The nanobody covered a surface of a Clostridium conserved domain protein where helices, strands and loops came together. Aromatic and aliphatic side chains lay there alongside serines and acidic aspartates.

Target sequence: MAKQFVEGNKYVFSAKKFKNQCRKDGISIKSITWYKSIDGRLVKTKDEFSGVCDGLYIDRSWCKCIENNQVRL

Starting nanobody: QVQLQESGGGLVQPGGSLRLSCAASGFTSSNSVDSWVRQAPGKGLEVVSDIFAIMGNTYYADSVRGRFTISRDNAKNTLYLQMNSLKPEDTAVYYCAKMSISRRNSLKWYRGPGTQVTVSS

Folding the sequences together gives this model.
Amino acid sequence: MAKQFVEGNKYVFSAKKFKNQCRKDGISIKSITWYKSIDGRLVKTKDEFSGVCDGLYIDRSWCKCIENNQVRL
Amino acid sequence: QVQLQESGGGLVQPGGSLRLSCAASGFTSSNSVDSWVRQAPGKGLEVVSDIFAIMGNTYYADSVRGRFTISRDNAKNTLYLQMNSLKPEDTAVYYCAKMSISRRNSLKWYRGPGTQVTVSS
């Protein structure tokens, strides 16, 4: 099941998740570095699967949820 | 029919300037990361600069920061690299690259054939 953005949660772009997803998809990232430049930056959610980070439309699978203070464990 | 074509390379003296251009055609998505990537003799690829095509955010390698400027002309779908204060270590083949990002994590990466820049006295 593909993860979705959850309303009320906060998300950041994750270089680690981006790299893992590219590996799964068979996409080489040897010659690109832009994803490192936006690692950890806030994502503005647009729909269940898409967000904007630093002016780039990005996928939910590249994002890490950081909203631990809204949900008690 | 997707094509990237660099131009503007050449021989220049240290301290000189060059402006590289990259014409793009056949692309349907504006959500992309455009890059200049270079390869010096006997070395691997180095990403020189990136620009996010929609909002224009830019990023630079430390080795070129303050000397090189990446830009786009969105109407012409053309990417530029203004190179000032050139040094012998900037000698390389310069490639235009585009990572096209479409719906639901569909990524495609493209690179042109390159243009030679030689900085020598």

Nothing was measured in a laboratory: every structure and every change in binding was a computer prediction. Residues are numbered sequentially along each chain, not by an antibody scheme. All three binding loops (CDR1, CDR2 and CDR3) touched the target, as did part of the framework. Each candidate was built on the running best, initially the starting nanobody, and compared with it.

## Candidate 1: position 106

When serine 106 was mutated to proline, the prediction was much looser binding. In CDR3, Ser106 had no stable target contact, and the variant could not be placed reliably. Proline restricts the backbone, which may not have suited the loop in this sequence. Serine stayed.

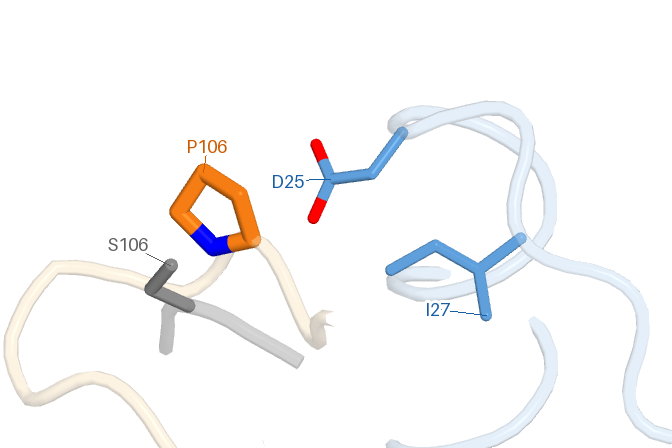
Serine 106 to proline, with the old side chain in gray, the new one in orange, and target Asp25 and Ile27 in blue. The close-ups each come from a single predicted structure, whose polar contacts are dashed; a bond that most other predictions lack is treated as absent in the text.

## Candidate 2: positions 31, 99 and 104

With asparagine 31 to methionine, methionine 99 to isoleucine and arginine 104 to glutamate, binding was expected to be far poorer. The binder's Asn31 had hydrogen bonded to the backbone of target Tyr57, Met99 had rested against target Ile32 and Trp34, and Arg104 had grazed target Asp59. No dependable complex emerged, and no single mutation could be blamed. All three were dropped.

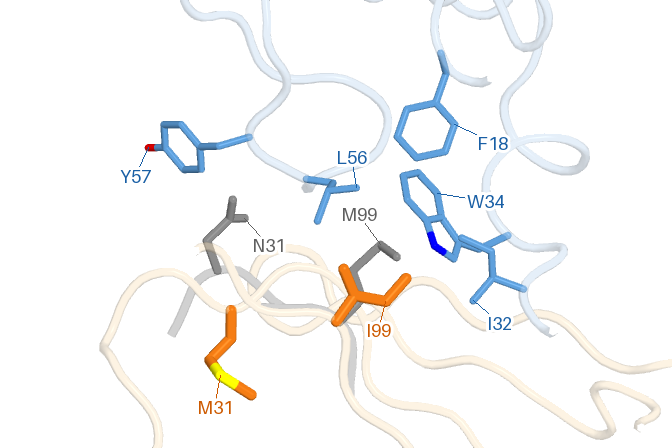
Methionine 99 to isoleucine and asparagine 31 to methionine, overlaid on the earlier pose near target Ile32, Trp34 and Tyr57.

## Candidate 3: position 104

The arginine 104 to glycine variant was predicted to bind far worse. This CDR3 arginine had only brushed target Asp59, so its contacts hardly explained why the variant lacked a credible pose. The running best was unchanged.

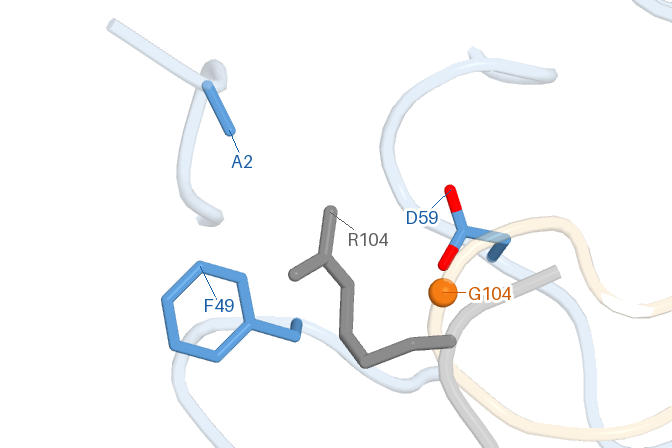
Arginine 104 to glycine near target Phe49 and Asp59.

## Candidate 4: position 99

Modelled binding after methionine 99 to leucine was far worse than that of the running best. From CDR3, Met99 had reached target Ile32 and Trp34, whereas the variant's placement was uncertain. Leucine is also hydrophobic, but its branched shape may have fitted less well than a flexible chain. Methionine was kept.

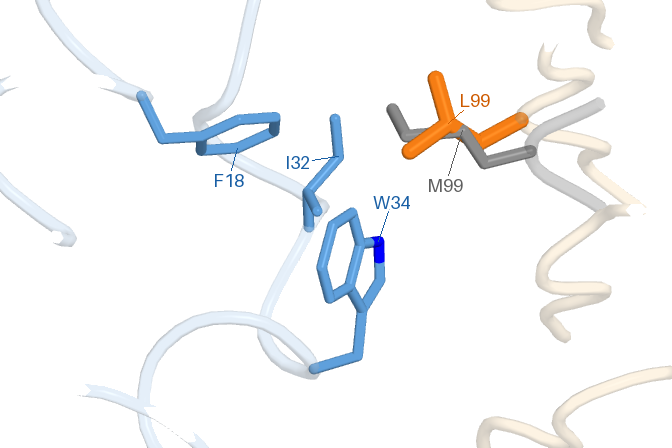
Methionine 99 to leucine near target Phe18, Ile32 and Trp34.

## Candidate 5: position 99

Mutating methionine 99 to glycine gave much looser predicted binding. It removed the side chain that had met target Ile32 and Trp34, and no convincing pose remained. Together with the leucine result, this suggested that both bulk and shape mattered, and methionine stayed.

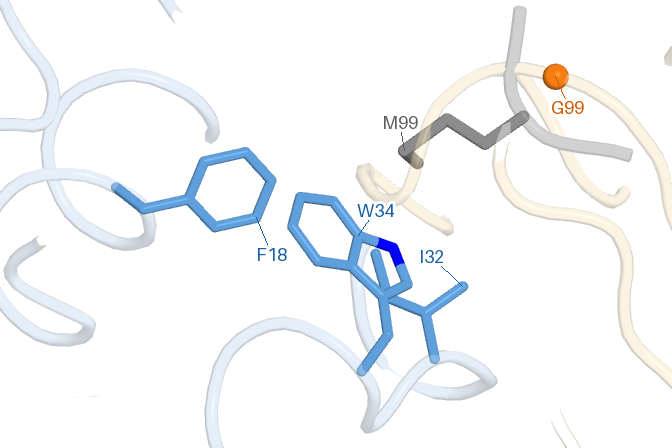
Methionine 99 to glycine, overlaid on the earlier pose near target Phe18, Ile32 and Trp34.

## Candidate 6: position 54

With isoleucine 54 to leucine, binding was expected to be better. Both versions of this CDR2 residue leaned on Tyr57, in a target strand. Elsewhere, binder Ile101 gained contact with target Trp34, and binder Asn57 lost a hydrogen bond to target Asp54. Moving the branch point away from the backbone may have eased the fit, though the contacts offered no clear cause. Leu54 was carried forward.

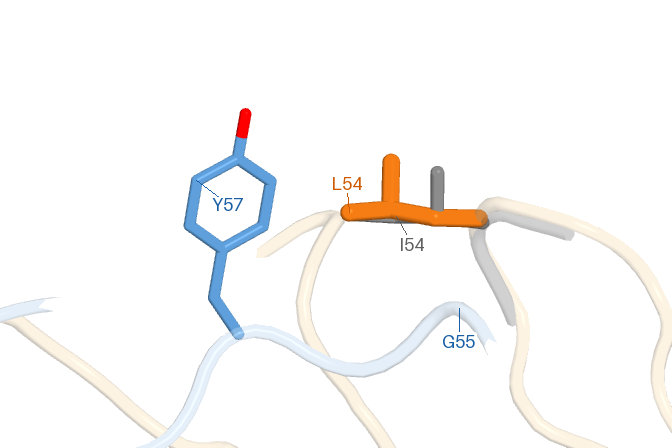
Isoleucine 54 to leucine near target Gly55 and Tyr57.

## Candidate 7: position 109

The tryptophan 109 to phenylalanine variant was predicted to bind better. The smaller CDR3 ring still met Ile32 in a target loop, and the backbone of binder Asn105 gained a hydrogen bond to target Asp59. A single ring apparently sufficed for this hydrophobic contact. Phe109 joined the running best.

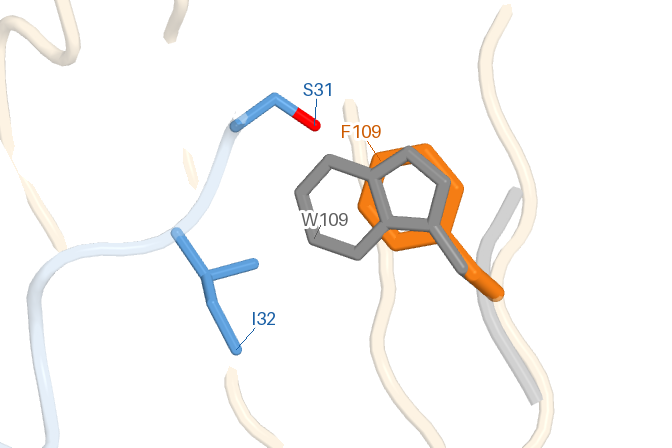
Tryptophan 109 to phenylalanine near target Ser31 and Ile32.

## Candidate 8: positions 55, 101 and 103

After methionine 55 to asparagine, isoleucine 101 to phenylalanine and arginine 103 to phenylalanine, computed binding was worse than that of the running best. The binder's Asn55 added a hydrogen bond to the backbone of target Asp54, and Phe101 reached target Phe18 and Trp34 as well as Leu56 and Trp62. However, binder position 103 lost its salt bridge to target Asp47, while binder Phe52, Asn57 and Asn105 also gave up contacts. The losses may have outweighed the gains, but the mutations' effects could not be separated. None was kept.

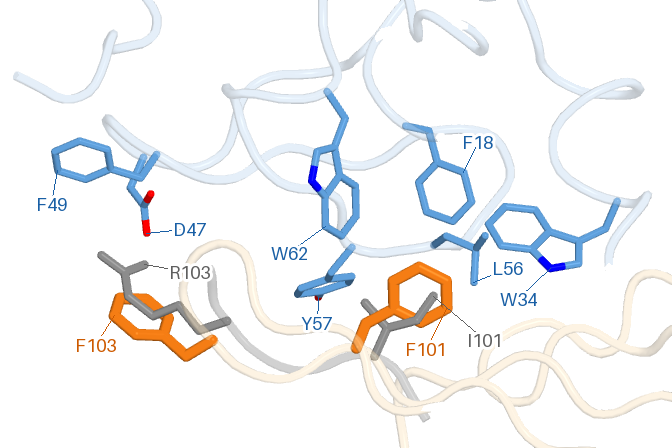
Isoleucine 101 and arginine 103, each to phenylalanine, near target Phe18, Trp34, Asp47, Leu56 and Trp62.

## Candidate 9: position 55

When methionine 55 was mutated to histidine, much looser binding was predicted. In CDR2, Met55 had lain against the target's Gly55, and the variant found no reliable pose. A rigid, polar ring may have followed that target loop less readily than a pliable chain. Methionine remained.

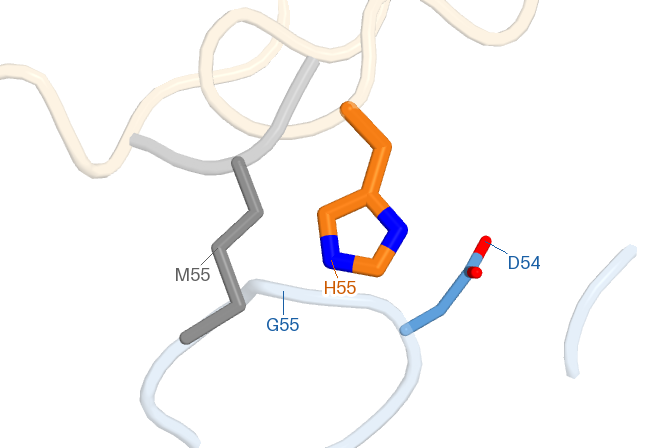
Methionine 55 to histidine near target Asp54 and Gly55.

## Candidate 10: position 31

With asparagine 31 to phenylalanine, binding was expected to be far poorer. In CDR1, Asn31 had touched target Tyr57 and hydrogen bonded to its backbone. A phenyl ring is larger and cannot supply that bond, which may explain the variant's uncertain placement. It was set aside.

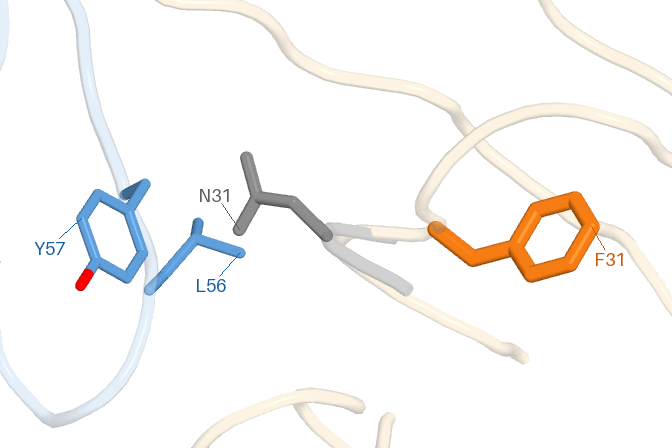
Asparagine 31 to phenylalanine, overlaid on the earlier pose near target Leu56 and Tyr57.

## Candidate 11: position 105

The asparagine 105 to threonine variant was predicted to bind about as well as the running best. In CDR3, Asn105 had hydrogen bonded to target Asp25, Ser61 and Asp59 and touched Trp62, whereas threonine held no lasting contact. Those bonds may have brought little net benefit, since polar groups can also bond to water. Asparagine stayed.

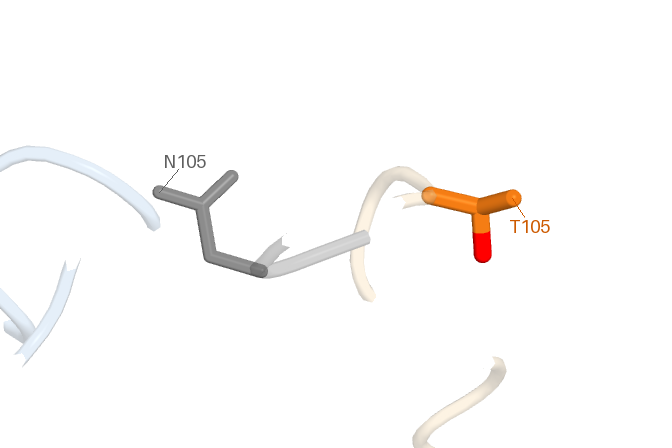
Asparagine 105 to threonine, with the old binder overlaid on the new pose and no target residue close enough to draw.

## Candidate 12: position 106

Introducing serine 106 to proline into the current running best gave tighter predicted binding. Where serine had no consistent partner, proline rested on Asp25 in a target helix. Binder Met99 exchanged target Ile32 for Phe18 and Ile27, framework Val37 reached target Ser31, and binder Asn105 let go of target Asp59. The same mutation had fared far worse before Leu54 and Phe109 were present, so its effect evidently depended on the surrounding sequence. Pro106 was carried forward.

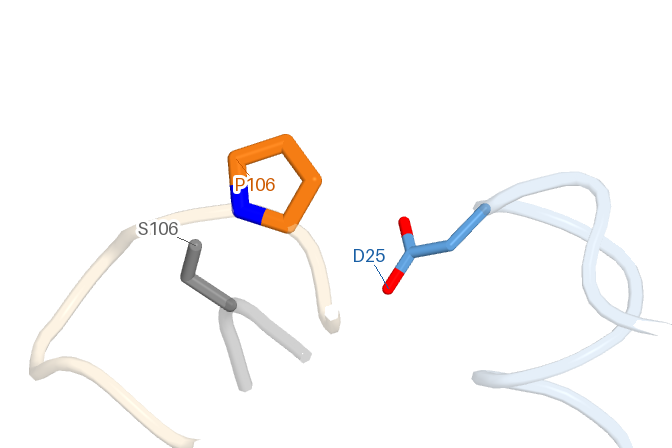
Serine 106 to proline near target Asp25.

## Candidate 13: position 101

With isoleucine 101 to valine, binding was expected to be poorer. In CDR3, Ile101 had spanned target Leu56 and Trp62, but valine, one carbon smaller, reached only Trp62. Among other shifts, binder Arg103 lost its salt bridge to target Asp47. The extra reach seemed useful, and isoleucine was retained.

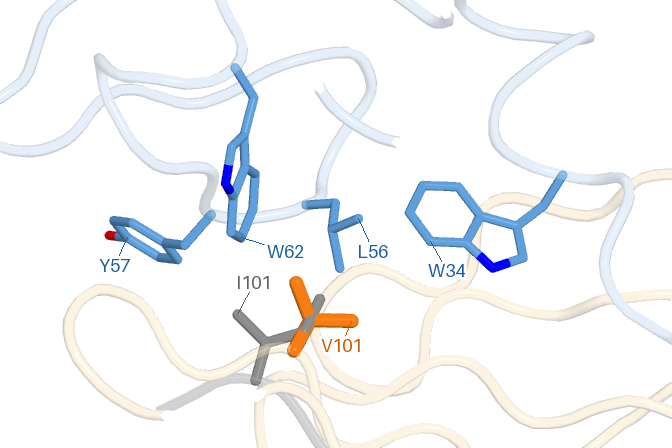
Isoleucine 101 to valine near target Trp34, Leu56 and Trp62.

## Candidate 14: positions 103, 104 and 109

After arginine 103 to valine, arginine 104 to glycine and phenylalanine 109 to tyrosine, modelled binding was better than that of the running best. In CDR3, Val103 traded the salt bridge with target Asp47 for packing against target Phe49, Ser50 and Asp59. Binder position 104 gave up target Phe49 and made a backbone hydrogen bond to target Asp59. Binder Tyr109 kept the ring contacts with target Ile27 and Ile32 and added a hydrogen bond to Ser31, while binder Pro106 left target Asp25.

Glycine's flexibility may have helped this version of the loop approach the target, although alone it had fared far worse in the starting nanobody. No mutation could be credited individually, and all three were kept.

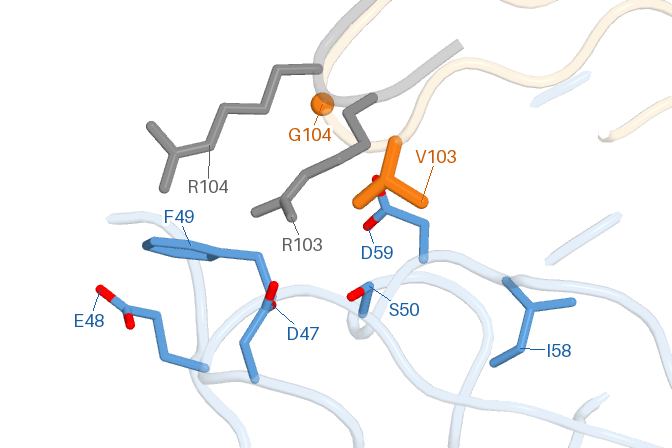
Arginine 103 to valine and arginine 104 to glycine near target Asp47, Phe49, Ser50 and Asp59.

## Candidate 15: position 107

The leucine 107 to phenylalanine variant was predicted to bind far worse. In CDR3, Leu107 had nestled between target Trp62 and the helical Phe18, Gln21, Cys22 and Asp25. Phenylalanine kept those partners, but contacts shifted elsewhere: binder Met99, Val103 and Tyr109 lost their links to target Ile27, Phe49 and Ser31, respectively. The larger ring may have displaced its neighbours, so leucine stayed.

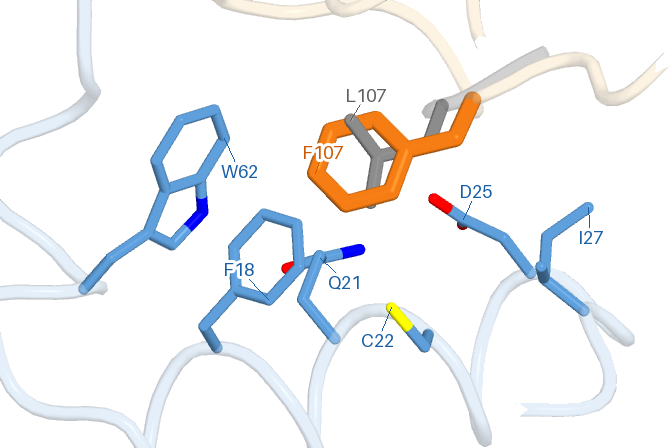
Leucine 107 to phenylalanine near target Phe18, Gln21, Cys22, Asp25 and Trp62.

## Candidate 16: position 50

Computed binding after aspartate 50 to leucine fell far below that of the running best. In CDR2, Asp50 had sat against target Trp34. A hydrophobic replacement might seem suited to that ring, yet the variant had no trustworthy pose, and the contacts did not explain why. Aspartate was kept.

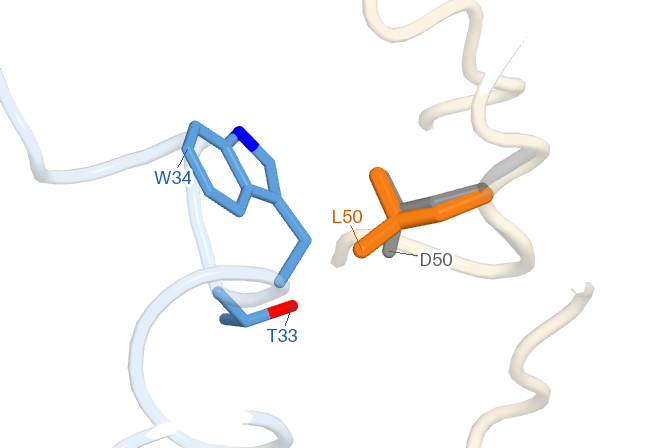
Aspartate 50 to leucine, overlaid on the earlier pose near target Thr33 and Trp34.

## Candidate 17: positions 52, 53 and 55

Introducing phenylalanine 52 to tyrosine, alanine 53 to serine and methionine 55 to glycine gave much looser predicted binding. In CDR2, Phe52 had lain among target Trp34, Ile38, Asp54 and Leu56, Ala53 had no regular partner, and Met55 had covered target Gly55. The variant could not be positioned with confidence. Burying a hydroxyl or removing methionine's packing were possible causes, neither tested alone. All three were discarded.

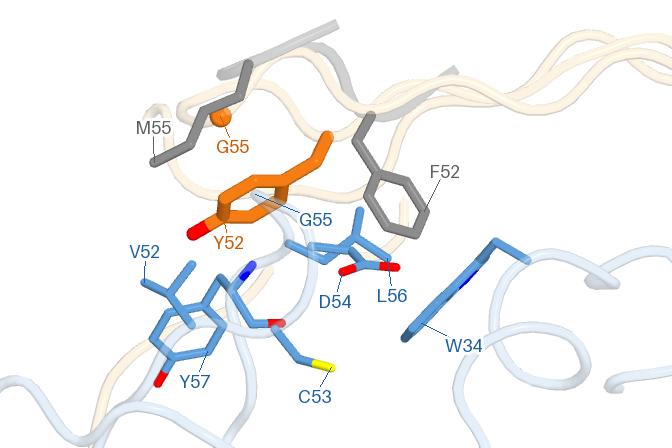
Phenylalanine 52 to tyrosine and methionine 55 to glycine near target Trp34, Asp54, Gly55 and Leu56.

## Candidate 18: position 107

With leucine 107 to glutamine, binding was expected to be far poorer. No reliable complex was obtained. A polar amide probably suited the space between target Phe18, Cys22 and Trp62 less well than leucine, which was retained.

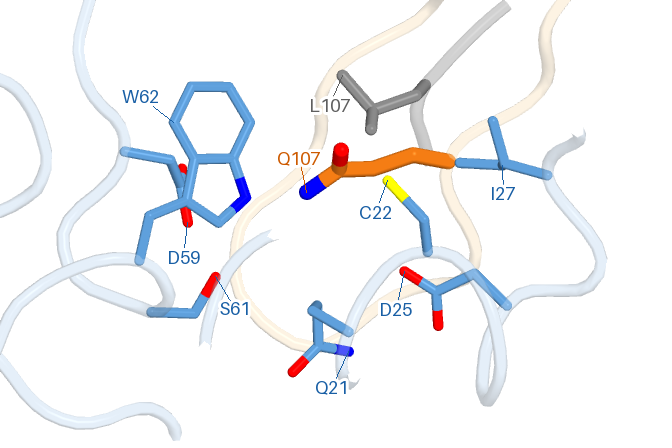
Leucine 107 to glutamine near target Gln21, Cys22, Asp25 and Trp62.

## Candidate 19: position 33

The valine 33 to phenylalanine variant was predicted to bind far worse. In CDR1, Val33 had fitted against target Trp34 and Leu56. The variant's pose was unresolved, perhaps because there was no room for a ring. Valine stayed.

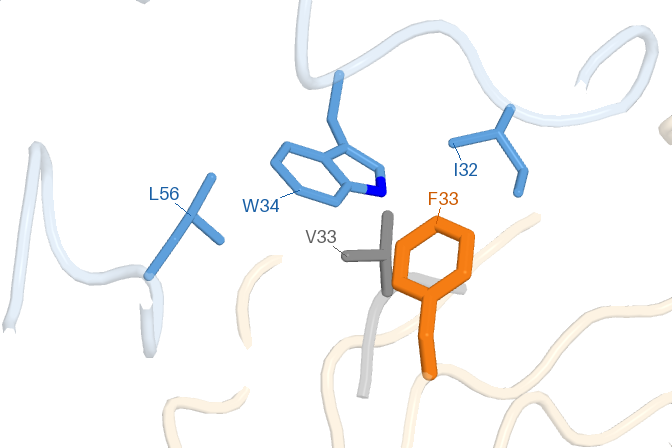
Valine 33 to phenylalanine near target Ile32, Trp34 and Leu56.

## What the predictions favored

Candidate 14 was the best overall, with far better predicted binding than the start. It carried isoleucine 54 to leucine, arginine 103 to valine, arginine 104 to glycine, serine 106 to proline and, by way of phenylalanine, tryptophan 109 to tyrosine.

Final nanobody: QVQLQESGGGLVQPGGSLRLSCAASGFTSSNSVDSWVRQAPGKGLEVVSDIFALMGNTYYADSVRGRFTISRDNAKNTLYLQMNSLKPEDTAVYYCAKMSISVGNPLKYYRGPGTQVTVSS

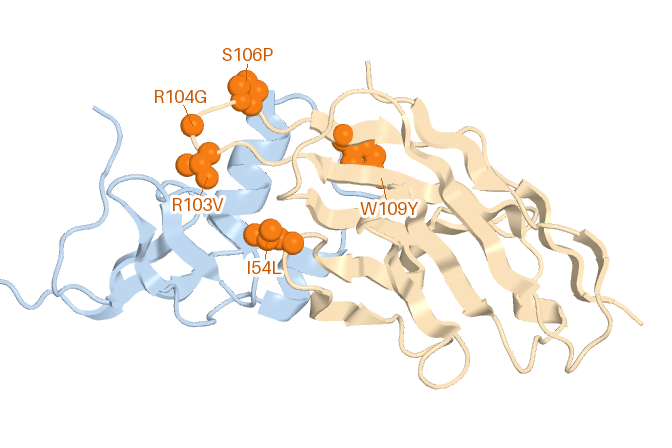
The whole final complex, with the target in pale blue, the binder in pale orange and side chains that differ from the start as orange spheres.

The predictions favored closely sized hydrophobic side chains over the target's Phe18, Trp34, Leu56 and Trp62. On the binder, that meant a small valine at 33, a flexible methionine at 99, isoleucine at 101 and leucine at 107, alongside the ring of Phe52, which was never mutated alone. Around these, they favored a hydrogen-bonding asparagine at 31, aspartate at 50, leucine at 54 and methionine at 55.

In CDR3, a single aromatic ring was preferred at 109. Pro106 helped once Leu54 and Phe109 were in place, and Val103, Gly104 and Tyr109 helped as a set, so these choices may not transfer individually. The predictions argued against rings at binder positions 31, 33, 55 and 107, shorter side chains at 99 and 101, leucine at 50 and a polar amide at 107.